The target was the cation:proton antiporter regulatory subunit from Paenibacillaceae, possibly a single domain of it.

Target sequence: MEIKVGESSHARGKTIANLQLWQQTGATIIALRRGTEISISPGPHVILREDDILVVVGDEQVQRRTDLFINQAAET

Starting nanobody, numbered sequentially along the chain: QVQLQESGGGLVQAGGSLRLSCAASGSTSRIIYMGWYRQAPGKEREFVAGIQRDGGTHYADSVKGRFTISRDNDTVYLQMNSLKPEDTAVYYCAAYALDEENPLSVTQYWGQGTQVTVSS

Computed backbone of the complex, before any changes:
Amino acid sequence: MEIKVGESSHARGKTIANLQLWQQTGATIIALRRGTEISISPGPHVILREDDILVVVGDEQVQRRTDLFINQAAET
Amino acid sequence: QVQLQESGGGLVQAGGSLRLSCAASGSTSRIIYMGWYRQAPGKEREFVAGIQRDGGTHYADSVKGRFTISRDNDTVYLQMNSLKPEDTAVYYCAAYALDEENPLSVTQYWGQGTQVTVSS
């Protein structure tokens, strides 16, 4: 499943580690696509940006939770 | 293109063990992640375990401590110990590979599935 980090996403500016995706949704990030590049097994220090595409693995419930989690708007 | 062939399923009594194998062939150098899913009759398919190219592993909570995923080149194994009747399902191998035509995209491939039946 591919999930885009949207313009208003709270995930912007967080590292993969700080997002805590596994604990929040149970999803595993296996790749990150940024523009014309793709990073395999991106490290925990990688900072997410707008328009990044996260490739995630999980069952259907995990995928739904992850999409909702990533696409939550940033808090003010 | 990637082809996956599972083997090692069967009938086993509760408390027993099975080892599943999944051999990948074809364009296997593009595989970045392999794993196992399972589906019991009338239930949604669920993630069981996965392994990254660098060796990182992940397990569903329901199997952690009982199942071990490992990889030898293009073959992935699932060692299933302390099996329970609720582990009864068709087990599917999945591979995630960079697409041949669009190498910035990841494509998922599935095996045909292998039945695991755990009797009480």

All structures and binding effects described here came from computation rather than measurement.

## Variant 1

Tyr96→Asn, Leu98→Val and Ser105→Tyr, all in CDR3, were predicted to weaken binding greatly. In the starting nanobody, Tyr96 lay against the target's Ile30 and Val57, and Leu98 against its Ile40. The variant had no reliable placement, possibly because smaller side chains left this hydrophobic surface uncovered.

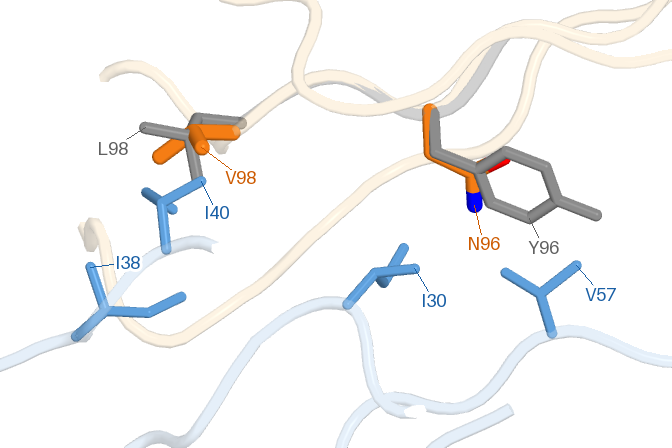
Tyr96→Asn and Leu98→Val overlaid on the parent's pose, with old side chains gray, new ones orange, and target Ile30, Ile40 and Val57 blue. Only one of the repeated predictions is pictured each time, with dashes for its possible hydrogen bonds; the text goes by what most predictions agree on, which may be fewer bonds.

## Variant 2

With Ile32→Val, Tyr96→Lys and Val106→Tyr, the nanobody was expected to be a much weaker binder. Its position became uncertain. Ile32, in CDR1, had contacted target Ile30 and Ile40, and Val106, in CDR3, target Val55. Lysine's charge may have suited this nonpolar patch poorly.

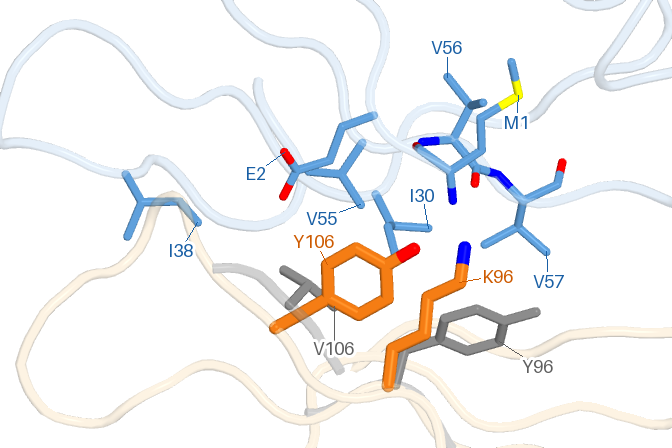
Val106→Tyr and Tyr96→Lys overlaid on the parent's pose near target Ile30, Val55 and Val57.

## Variant 3

The CDR2 substitutions Gln52→His and Tyr59→Val were predicted to strengthen binding, and this variant became the parent sequence. Gln52 had only grazed the target, whereas His52 rested on its Ile30 and hydrogen-bonded to its Ser41, plausibly suiting a partly polar site. Residue 59 remained marginal, but framework Phe47 gained contact with target Trp22 and a backbone hydrogen bond to target Asp59.

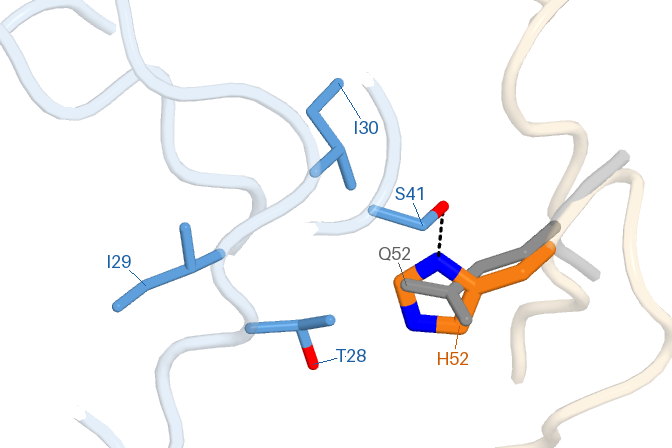
Gln52→His beside target Ile30 and Ser41.

## Variant 4

Asp54→Arg in CDR2, combined with Tyr96→Arg, was predicted to weaken binding sharply. No dependable complex emerged. Asp54 had scarcely reached target Ser41, so the likelier cause was a charge replacing the ring over target Ile30 and Val57.

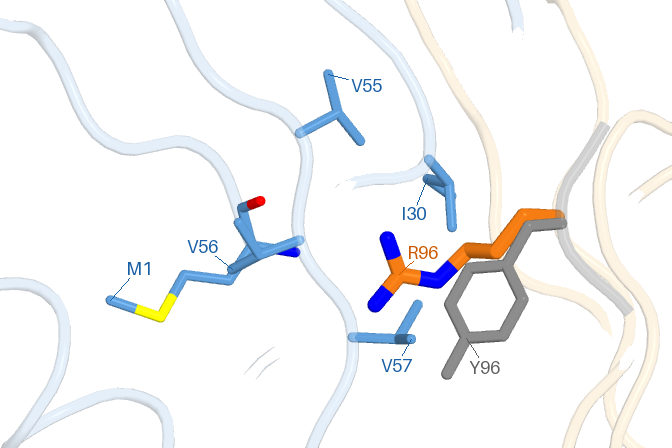
Tyr96→Arg near target Ile30, Val55 and Val57.

## Variant 5

The variant carrying Ile32→Pro and Ser105→Phe was expected to be a far weaker binder. It could not be placed with confidence. Ser105 had only brushed target Arg33, while proline may have distorted CDR1 and removed Ile32's contacts with target Ile30 and Ile40.

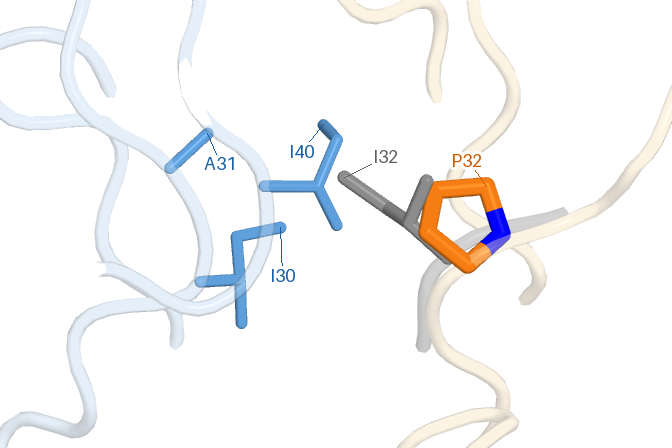
Ile32→Pro near target Ile30 and Ile40.

## Variant 6

Arg30→Ser in CDR1, with the reversions His52→Gln and Val59→Tyr, was predicted to weaken binding. Binder residue 30 made no lasting contact in either form. Gln52 hydrogen-bonded to the backbone of target Ile29 but lacked histidine's contacts, and Phe47 lost those with target Trp22 and Asp59. This supported the value of His52 and Val59 as a pair.

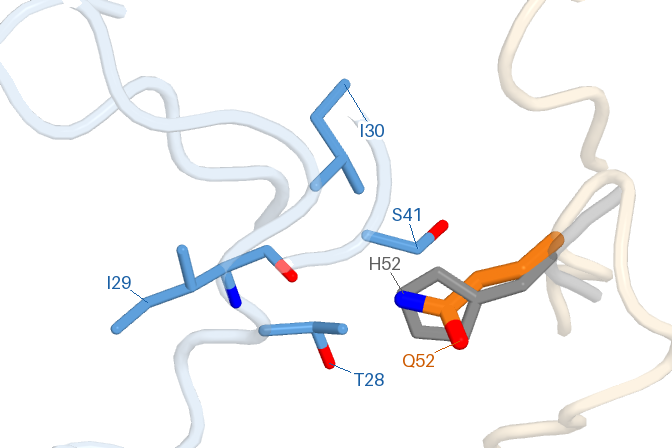
His52→Gln beside target Ile29, Ile30 and Ser41.

## Variant 7

Tyr33→Phe in CDR1 and Ser105→Tyr gave what was expected to be a stronger binder, which became the parent sequence. Phe33 kept tyrosine's contacts with target Ile30 and Val57, though not Thr28, and dropping the hydroxyl may have suited that nonpolar surface. Tyr105 settled against target Arg33, where the binder's Leu104 lost packing. Either substitution could have produced the gain.

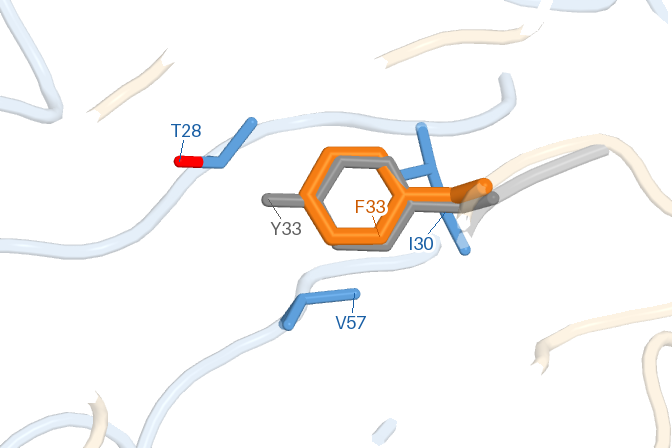
Tyr33→Phe beside target Thr28, Ile30 and Val57.

## Variant 8

Together, Arg53→Phe, Asp54→Ser and His58→Lys in CDR2 were predicted to strengthen binding, and all were carried forward. The contacts offered no clear reason. Phe53 lost arginine's faint contact with target Ile40, Ser54 stayed barely within reach of target Ser41, and Lys58 lay against target Trp22 and Thr28 as histidine had.

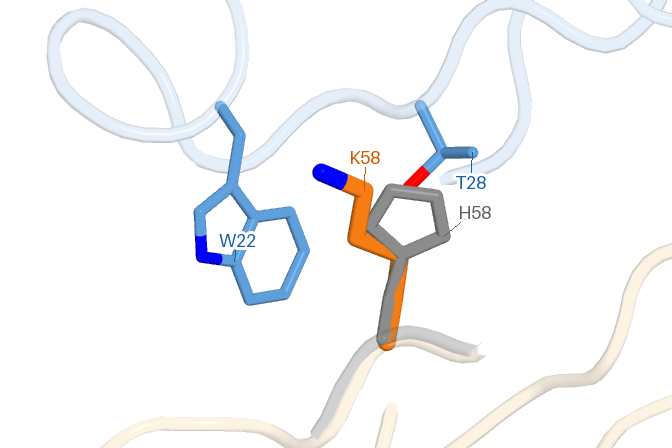
His58→Lys beside target Trp22 and Thr28.

## Variant 9

Phe33→Tyr and Ser54→Lys were predicted to weaken binding substantially. The contacts did not account for this: both rings at position 33 met target Thr28, Ile30 and Val57, and Lys54 only skimmed target Ile40 and Ser41. A cost for the restored hydroxyl would fit variant 7, but the lysine could also have been responsible.

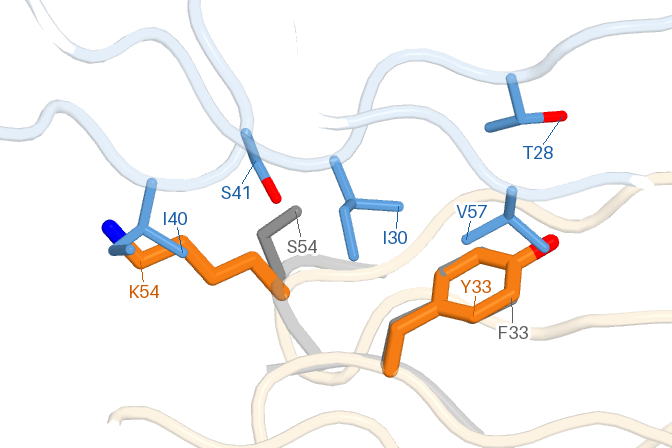
Phe33→Tyr and Ser54→Lys near target Thr28, Ile30, Ile40, Ser41 and Val57.

## Variant 10

A much weaker binder was expected from Phe33→Ile, Leu98→Asp and Leu104→Glu. The binding geometry was left unresolved. In the parent sequence, Leu104 of CDR3 contacted target Arg33, Thr36, Glu37 and Ile38 and formed a backbone hydrogen bond with Arg33. The new carboxylates probably made poor neighbors for target Ile38 and Ile40.

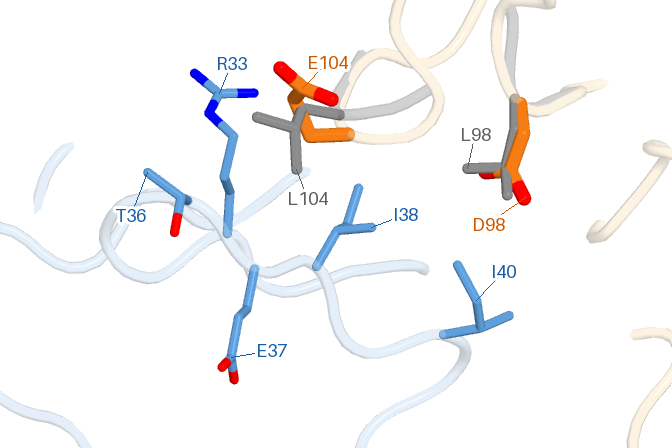
Leu104→Glu and Leu98→Asp overlaid on the parent's pose near target Arg33, Glu37, Ile38 and Ile40.

## Variant 11

Phe33→Ile, Tyr96→Asp and Leu98→Ser were predicted to weaken binding severely. No credible pose remained, plausibly because both rings covering target Ile30 and Val57 were removed, along with the leucine on target Ile40.

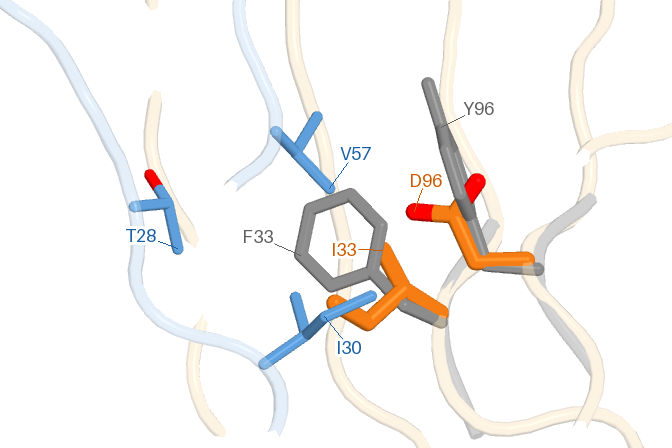
Phe33→Ile and Tyr96→Asp overlaid on the parent's pose near target Thr28, Ile30 and Val57.

## Variant 12

Pairing Tyr96→Arg with Pro103→Ser in CDR3 was expected to yield a far weaker binder. The nanobody's placement was again uncertain. Pro103 had hardly touched target Ile38, which pointed toward the loss of Tyr96, although proline may also have stiffened the loop.

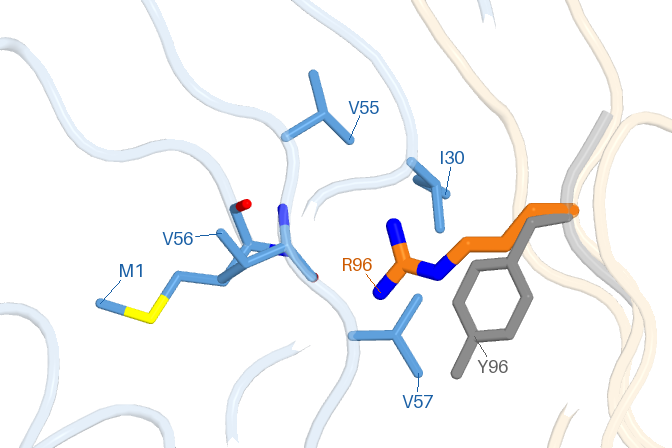
Tyr96→Arg overlaid on the parent's pose near target Ile30, Val55 and Val57.

## Variant 13

Tyr96→Asp and Leu98→Met were predicted to weaken binding greatly. The complex was poorly defined. Methionine preserved hydrophobic character at the position facing target Ile40, so the aspartate facing target Ile30 and Val57 was the more probable cause.

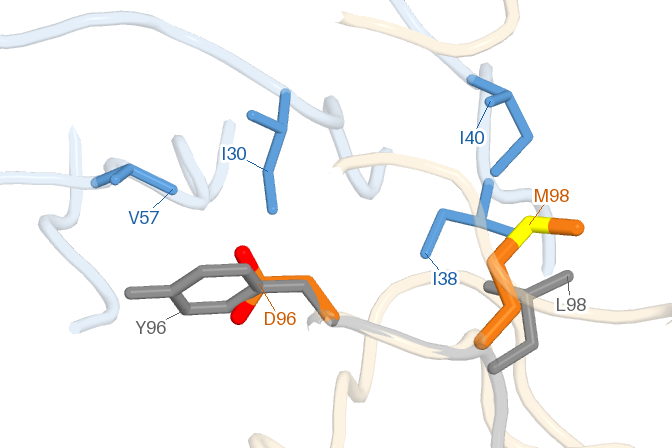
Tyr96→Asp and Leu98→Met overlaid on the parent's pose near target Ile30, Ile40 and Val57.

## Variant 14

With Val59→Tyr and Val106→Ile, the nanobody was expected to be a weaker binder. Ile106 reached target Ile30 and Ile38 as well as Val55, but His52 lost its packing against target Ser41. Tyr59, like valine, barely met target Trp22. The wider hydrophobic contact thus brought no net benefit in this combination.

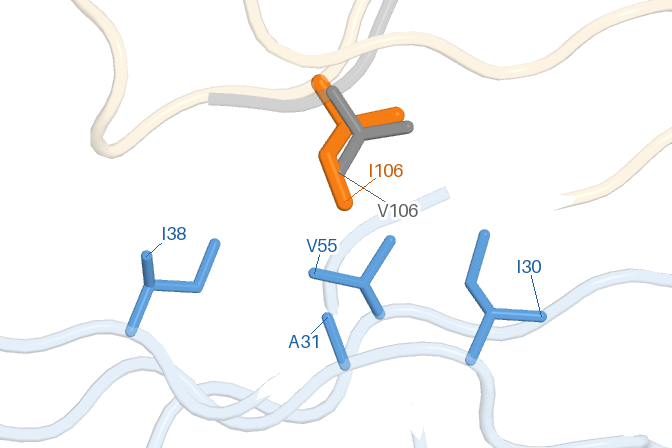
Val106→Ile beside target Ile30, Ile38 and Val55.

## Variant 15

The substitutions Lys58→His, Val59→Tyr and Tyr105→Arg were predicted to weaken binding. His58 added a hydrogen bond to target Thr28, while framework Tyr37 lost contact with target Asp59. Arg105 formed a salt bridge with target Glu2 but placed its charge near target Arg33, where tyrosine had packed, and repulsion may have offset the gain. Tyr59 was also common to variants 6 and 14, though its slight contact suggested no mechanism.

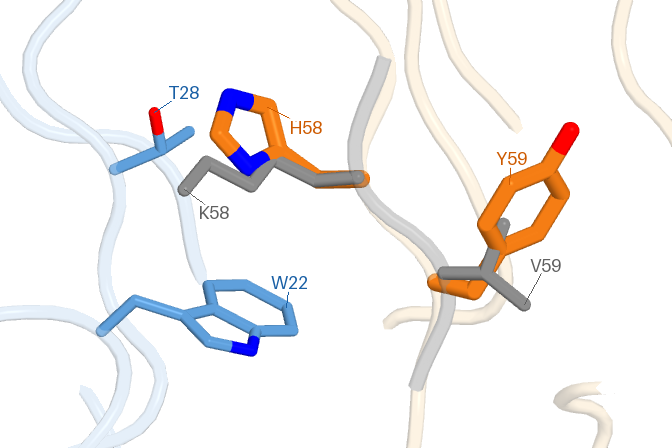
Lys58→His and Val59→Tyr near target Trp22 and Thr28.

## Variant 16

Leu104→Tyr and Val106→Gly were expected to produce a much weaker binder. No trustworthy pose was found. Tyrosine may have been too bulky for leucine's place between target Arg33 and Ile38, and glycine left no side chain to meet target Val55.

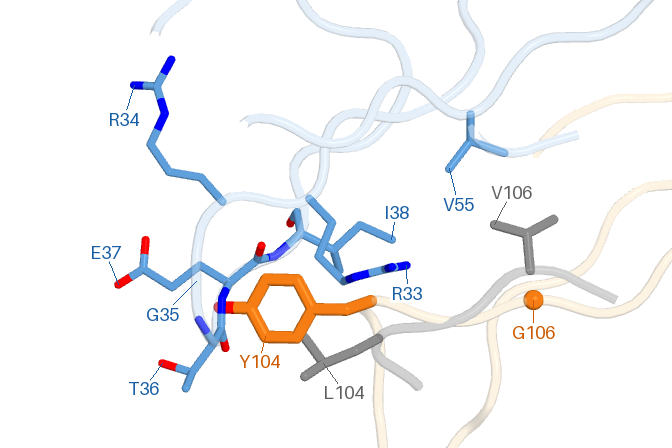
Leu104→Tyr and Val106→Gly overlaid on the parent's pose near target Arg33, Ile38 and Val55.

## Final design and target preferences

Variant 8 was the best overall and was expected to be a far stronger binder than the starting nanobody, with a confidently modelled interface. It carried Tyr33→Phe, Gln52→His, Arg53→Phe, Asp54→Ser, His58→Lys, Tyr59→Val and Ser105→Tyr.

Final sequence: QVQLQESGGGLVQAGGSLRLSCAASGSTSRIIFMGWYRQAPGKEREFVAGIHFSGGTKVADSVKGRFTISRDNDTVYLQMNSLKPEDTAVYYCAAYALDEENPLYVTQYWGQGTQVTVSS

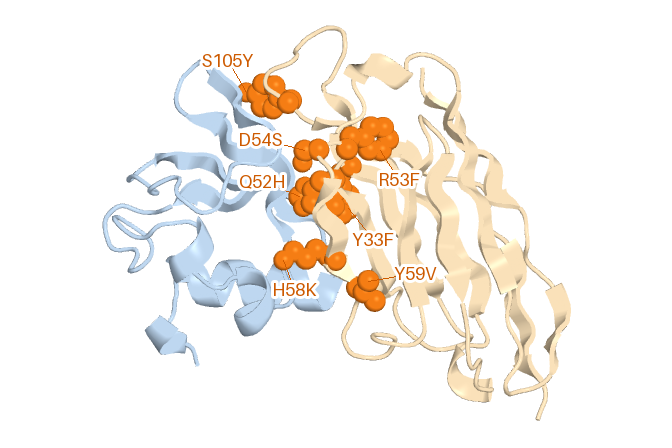
The final complex, with the target pale blue, the binder pale orange and the side chains that differ from the start as orange spheres.

Because substitutions were always combined, individual preferences remained inferences. The predictions favored hydrophobic coverage of the target's strands: aromatic Phe33 and Tyr96 over Ile30 and Val57, and aliphatic Ile32, Leu98, Leu104 and Val106 against Ile30, Ile38, Ile40 and Val55. Around this core, they favored His52 hydrogen-bonding to target Ser41, Tyr105 against target Arg33, and Lys58 against target Trp22 and Thr28. Framework Tyr37 and Phe47 held the target's Gly58–Asp59 loop throughout the final interface's backbone hydrogen bonds in that region.

The predictions most consistently disfavored polar or charged replacements for Tyr96, since every variant carrying one lost a reliable pose. They also argued against shrinking or charging the other core side chains, proline at binder position 32, and tyrosine at 59 or 104. An added hydrogen bond or salt bridge did not by itself ensure stronger predicted binding.